Reading changes to a minibinder against a Pseudoalteromonas carrier domain

The target is a carrier domain-containing protein from Pseudoalteromonas, possibly just one domain of it.

Target sequence: MLEDIKDSIVLIAELDSAEEVKLESRFLEDIGLDSLMMIDLVVDVEKKFKIKIGEEEVFNLQVVNDLVEKVKSKI

Starting binder sequence: SFAEIESLARRVVEALANREPADTPLDLLKQTFRASVRIGGGRYPRLDRKTIVFMLNARRAVAFGDDPGLFNRALSRAREMFEEVKGEIARVSN

The predicted pose of the binder on its target:
Amino acid sequence: MLEDIKDSIVLIAELDSAEEVKLESRFLEDIGLDSLMMIDLVVDVEKKFKIKIGEEEVFNLQVVNDLVEKVKSKI
Amino acid sequence: SFAEIESLARRVVEALANREPADTPLDLLKQTFRASVRIGGGRYPRLDRKTIVFMLNARRAVAFGDDPGLFNRALSRAREMFEEVKGEIARVSN
């Protein structure tokens, strides 16, 4: 689960490795995901885990752990 | 331009409704939003929430085209947001 989420982040943000992604990493400030890239990440995760993240919940995703905990709560 | 944004958003909705490929107009729309941020000198587009919800549901419809329930819900939500957003997009371009 966590490894799959990190792989999606690496692909979308074009990072060199998953080691750059920490649970406390901020999507915008640390990783460089803007709101359009966040949409891509959310939908990729929804498809991978067969879940739905509510429209308002997307706006509350600020650090990687927020997404990890949201996925945990829905699988 | 603002008229280009509205036209591309309409093309996305129409392509999805007709079960036609929507990837190209969606990509062009993303590029248009990013270009307007660069012209303004900022890194982060100041898209309003309704625009973000439109883009989210358009992306979902592309991703979940093989699930009619999810596809139809995403398309319906994108249409709703398109009607609400196009007036706001028009005002911003002035």

All structures and effects described here are predicted rather than measured, and real binding may differ.

Q: The first template is the starting binder, whose L70, in helix 4, has no stable contact with the target. What does L to M at position 70 do?

A: Affinity is expected to stay about the same, so the template is kept. M70 rests against target K52, while binder Y44 loses its contact with target L28. A nonpolar touch on a flexible lysine probably offers little.

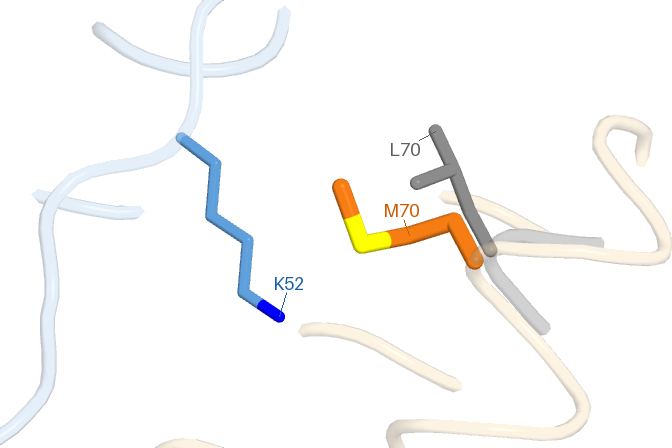
L to M at position 70 beside target K52, with the old side chain gray, the new one orange and the target residue blue. Here and below, any dashes link polar atoms that lie close in one sampled model; only those that persist from model to model count as bonds in the text.

Q: Binder A63, in helix 3, hydrogen bonds through its backbone to target K47. What follows from A to P at position 63?

A: This mutant is expected to be a far weaker binder and is dropped. It cannot be placed reliably on the target, so its contacts are unknown. Proline lacks the backbone amide hydrogen that helices rely on, and it probably distorts the helix that supplies most of the interface.

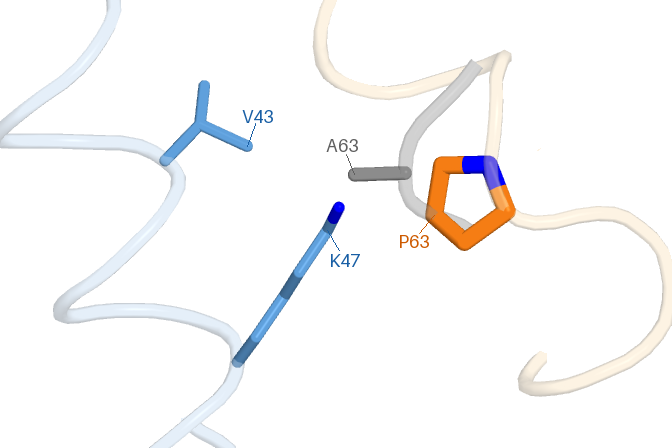
A to P at position 63, with target V43 and K47.

Q: Binder L70 still has no lasting partner on the target. How does V, a shorter, branched side chain, fare in the change L to V at position 70?

A: The change is computed to be neutral and is not kept. Valine makes no consistent target contact either, which may be why the swap matters so little.

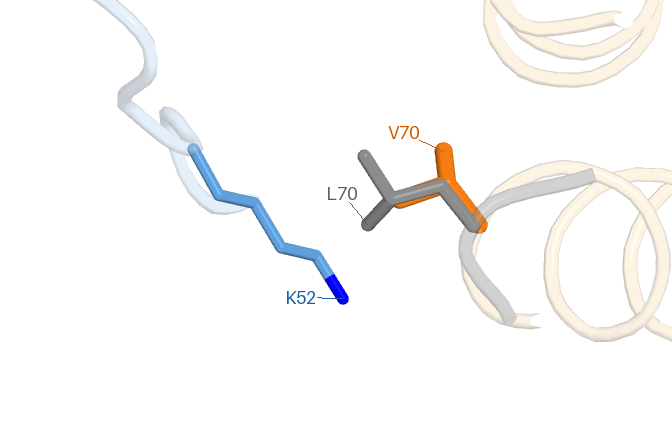
L to V at position 70, with target K52.

Q: What if the same unengaged leucine takes on a negative charge, through L to E at position 70?

A: Predicted affinity hardly moves, and the template stands. E70 only grazes target K52. Opposite charges can attract, but no salt bridge appears here, so the glutamate presumably remains mostly surrounded by water.

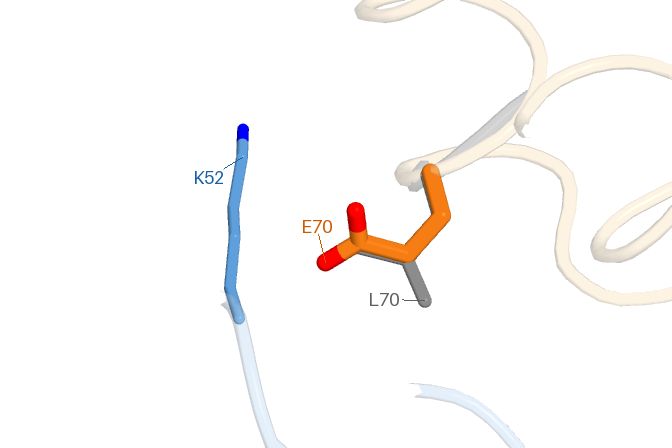
L to E at position 70, near target K52.

Q: Binder R77, in helix 4, lies against target E55 and forms a salt bridge with it. What is the effect of R to F at position 77?

A: It is expected to reduce affinity, so arginine stays. F77 loses the E55 contacts and merely brushes target K52. The likely cost is the salt bridge, which an uncharged ring cannot replace.

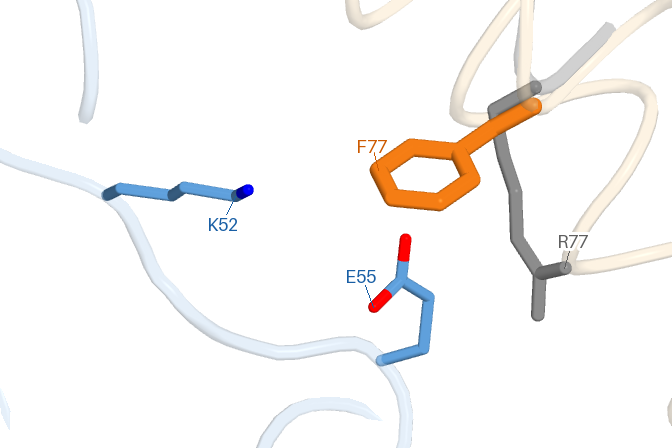
R to F at position 77, with target K52 and E55.

Q: Binder G65 sits in the loop after helix 3, without a stable target contact. How does G to S at position 65 turn out?

A: This change is expected to enhance affinity greatly, and the mutant becomes the template. The contacts do not explain the gain: S65 does not engage the target, and binder Y44 and L47 lose their contacts with target L28 and L36, respectively. One possibility is that serine, being less flexible than glycine, steadies the loop and the neighboring helices.

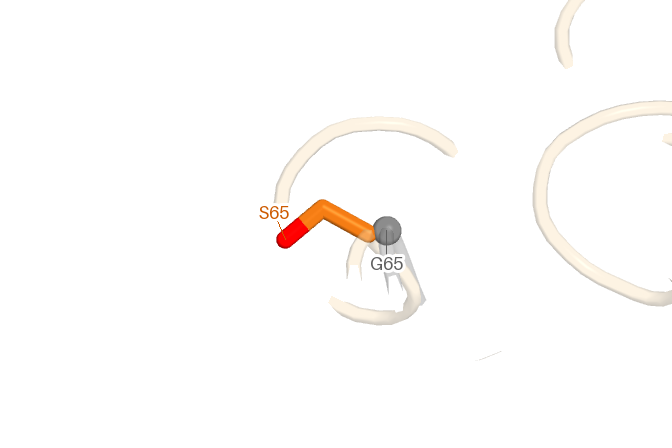
G to S at position 65, with no target residue close enough to be drawn.

Q: In the template carrying S65, binder R60 in helix 3 forms a salt bridge with target E46 and a hydrogen bond to the backbone of target I53. It also touches target V43 and the similarly charged K52. What comes of R to F at position 60?

A: The result is computed to be strongly unfavorable, and R60 is retained. F60 leans on target E46 and K52, while binder M55 gains contact with target I39 and binder L56 with target V58. Added packing and relief from the nearby positive charge apparently cannot repay the lost polar bonds.

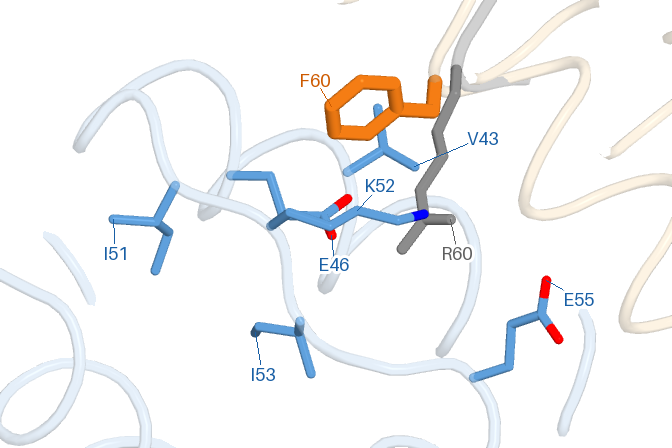
R to F at position 60, among target V43, E46, I51, K52, I53 and E55.

Q: Binder A63 still makes its backbone hydrogen bond to target K47. What about A to T at position 63?

A: The mutant is expected to bind about as well as the template, which is kept. T63 nestles against target V43 and K47, though the hydrogen bond is no longer seen. The site seems to have room for a larger residue, suggesting that proline's problem lies in the backbone.

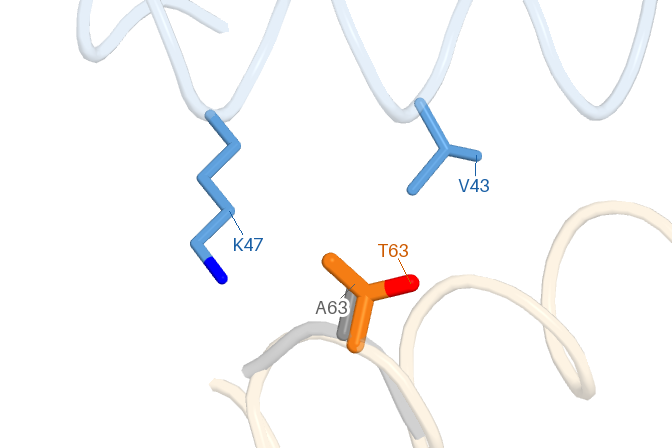
A to T at position 63, beside target V43 and K47.

Q: Binder R34, in helix 2, forms a salt bridge with target D34 and touches target L36. How does R to N at position 34 compare?

A: A weaker binder is expected, and the change is discarded. N34 keeps the L36 contact but loses the salt bridge. In this template, the long, positive side chain probably helps by reaching the target's aspartate.

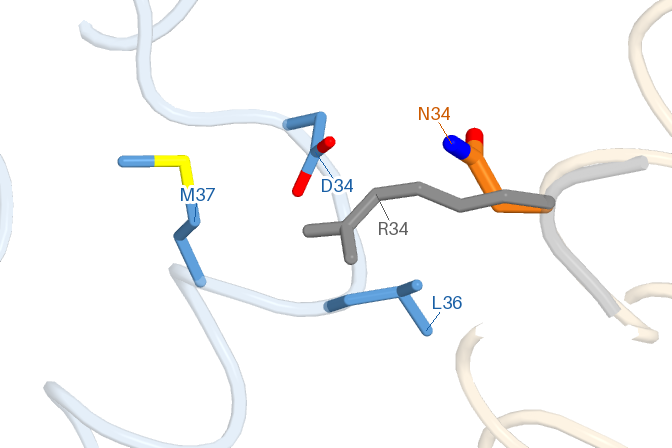
R to N at binder position 34, with target D34, L36 and M37.

Q: Binder K30, also in helix 2, rests on target L36 and forms a salt bridge with target D40. What happens with K to R at position 30?

A: No real shift in affinity is predicted, so lysine remains. R30 makes the same contacts, suggesting that either long, positive side chain can do the job.

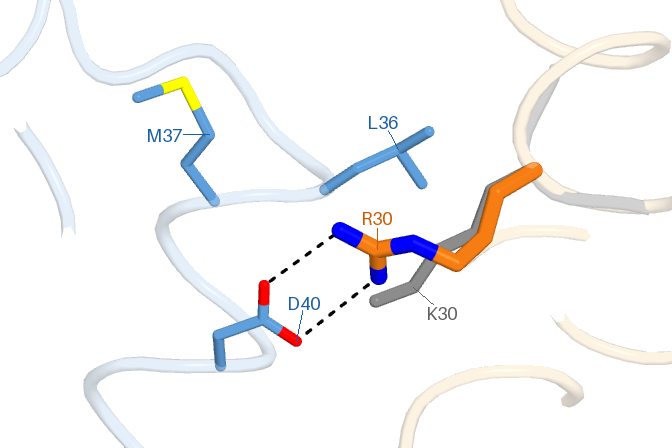
K to R at position 30, with target L36, M37 and D40.

Q: Binder N57, in helix 3, hydrogen bonds to target E55. What does N to D at position 57 bring?

A: The change is computed to be unfavorable and is left behind. D57 has no lasting target contact, and binder R77 loses its packing against target E55. Aspartate resembles asparagine in shape, but it lacks the amide that donates a hydrogen bond, and its negative charge probably repels the glutamate.

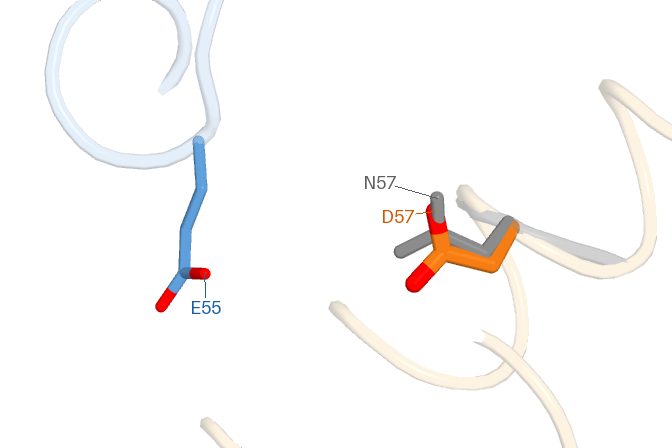
N to D at position 57, near target E55.

Q: Binder R59, in helix 3, lies across target I39 and V43 and forms a salt bridge with target D40. Where does R to Q at position 59 lead?

A: Affinity is expected to be essentially unchanged, and the template keeps R59. Q59 gives up the salt bridge but still covers I39 and V43. The useful part of this residue may therefore be its hydrocarbon stem more than its charged tip.

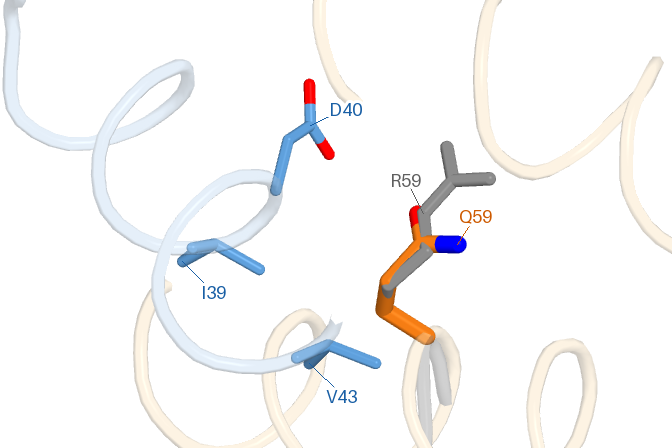
R to Q at position 59, with target I39, D40 and V43.

Q: Binder L70 lacks a stable target contact in this template too. What results from L to Q at position 70?

A: This mutant is expected to be a stronger binder and becomes the template, carrying both S65 and Q70. Q70 hydrogen bonds to target K52. Elsewhere, binder F33 gains contacts with target D34 and S35, and binder M55 with target I39. Binder K30 loses its salt bridge to target D40, and binder R34 lets go of target D34 and L36.

The new hydrogen bond plausibly helps, since methionine, valine and glutamate do not form it. However, those mutants lack S65, and the shifts elsewhere may also contribute.

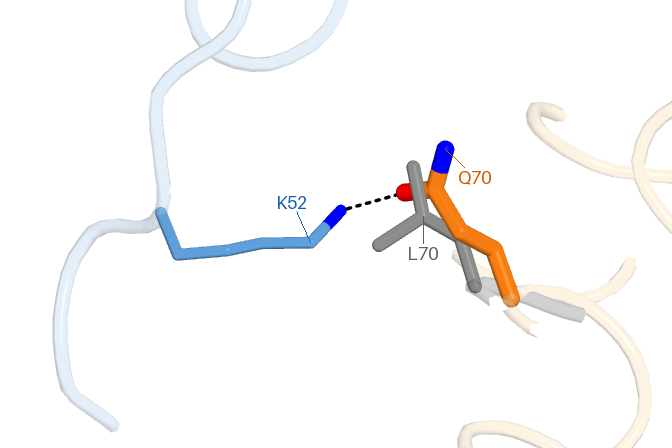
L to Q at position 70, beside target K52.

Q: Binder K30 now touches only target L36. How does the design respond to K to F at position 30?

A: The change is expected to reduce affinity sharply and is not adopted. F30 contacts target L36 and I39, and binder M55 also reaches L36. Binder R34 regains its earlier contacts, while binder F33 leaves target D34 and S35. Even without a salt bridge, a positive charge at position 30 may matter near this acidic surface.

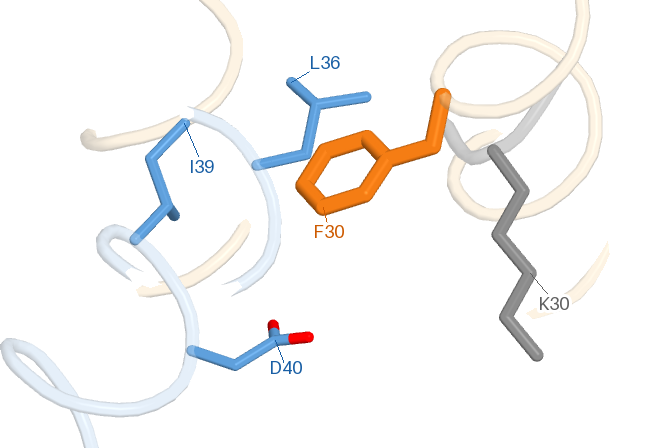
K to F at position 30, with target L36, I39 and D40.

Q: Binder R60 still bonds to target E46 and the I53 backbone, close to the positive K52. What is the outcome of R to I at position 60?

A: A much weaker binder is expected, so the template holds. I60 only skims target V43, E46 and K52. Binder K30 and R34 recover their salt bridges, while binder F33 loses target D34 and S35, and binder M55 loses target I39. As with phenylalanine, the likely trouble is that a nonpolar side chain cannot supply arginine's polar bonds.

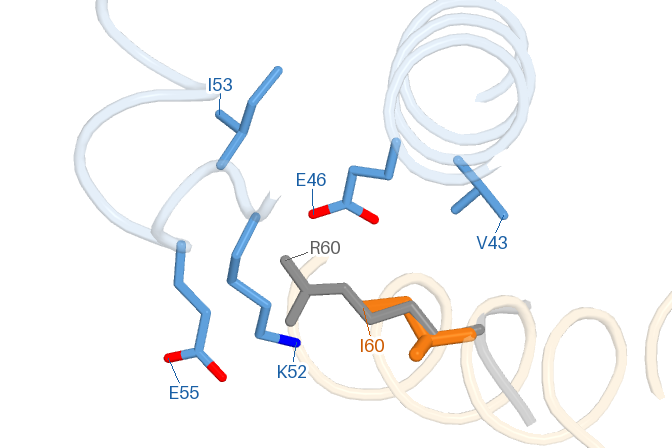
R to I at position 60, among target V43, E46, K52, I53 and E55.

Q: With binder K30 resting on target L36, what does the aliphatic replacement K to L at position 30 do?

A: It is computed to be highly unfavorable, and lysine is kept. L30 still touches L36. Binder F33, R34 and M55 shift their contacts as in the F30 mutant, and binder I52 loses target S35. Since arginine is tolerated in the earlier template and both nonpolar residues fare poorly here, lost charge is a reasonable explanation, though the direct contacts do not establish it.

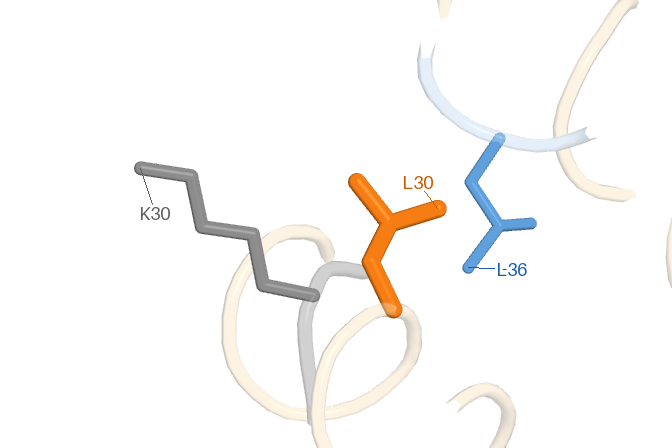
K to L at position 30, near target L36.

The best design combines G to S at position 65 with L to Q at position 70. It is expected to be a far stronger binder than the starting design, and its interface is predicted with confidence.

Its sequence is: SFAEIESLARRVVEALANREPADTPLDLLKQTFRASVRIGGGRYPRLDRKTIVFMLNARRAVAFSDDPGQFNRALSRAREMFEEVKGEIARVSN

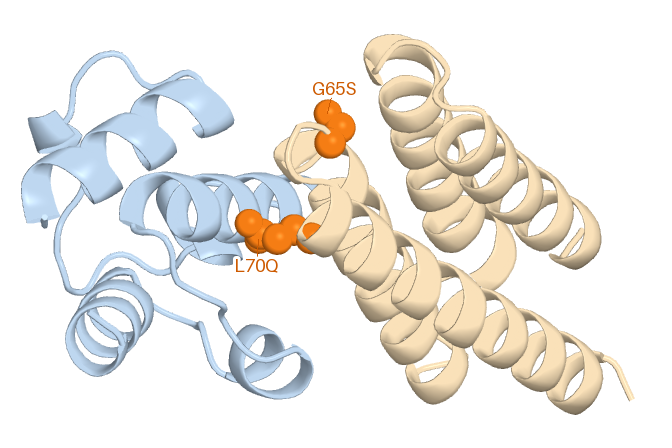
The whole final complex, with the target pale blue, the binder pale orange and the changed side chains, S65 and Q70, as orange spheres.

For this target, the predictions favor a helix that covers a nonpolar patch and meets the surrounding charges with polar partners. In helix 3, binder I52, V53, M55, L56 and the stem of R59 together cover target I39, V43 and F59, while K30 and F33 in helix 2 cover target L36. Binder F64 lies against target E46 and K47, and binder R49 pairs with target E56. Apart from positions 30 and 59, these roles rest on modelled contacts alone.

The favored polar side chains on the binder are arginine at 60 for target E46 and the I53 backbone, asparagine at 57 and arginine at 77 for target E55, and glutamine at 70 for target K52. The predictions also prefer a positive residue at 30, serine in the loop at 65 and, at least before Q70 is present, arginine at 34. They tolerate glutamine at 59 and threonine at 63. They disfavor proline at 63, a negative charge at 57, and nonpolar replacements for the positive residues at 30, 60 and 77, even where these add packing.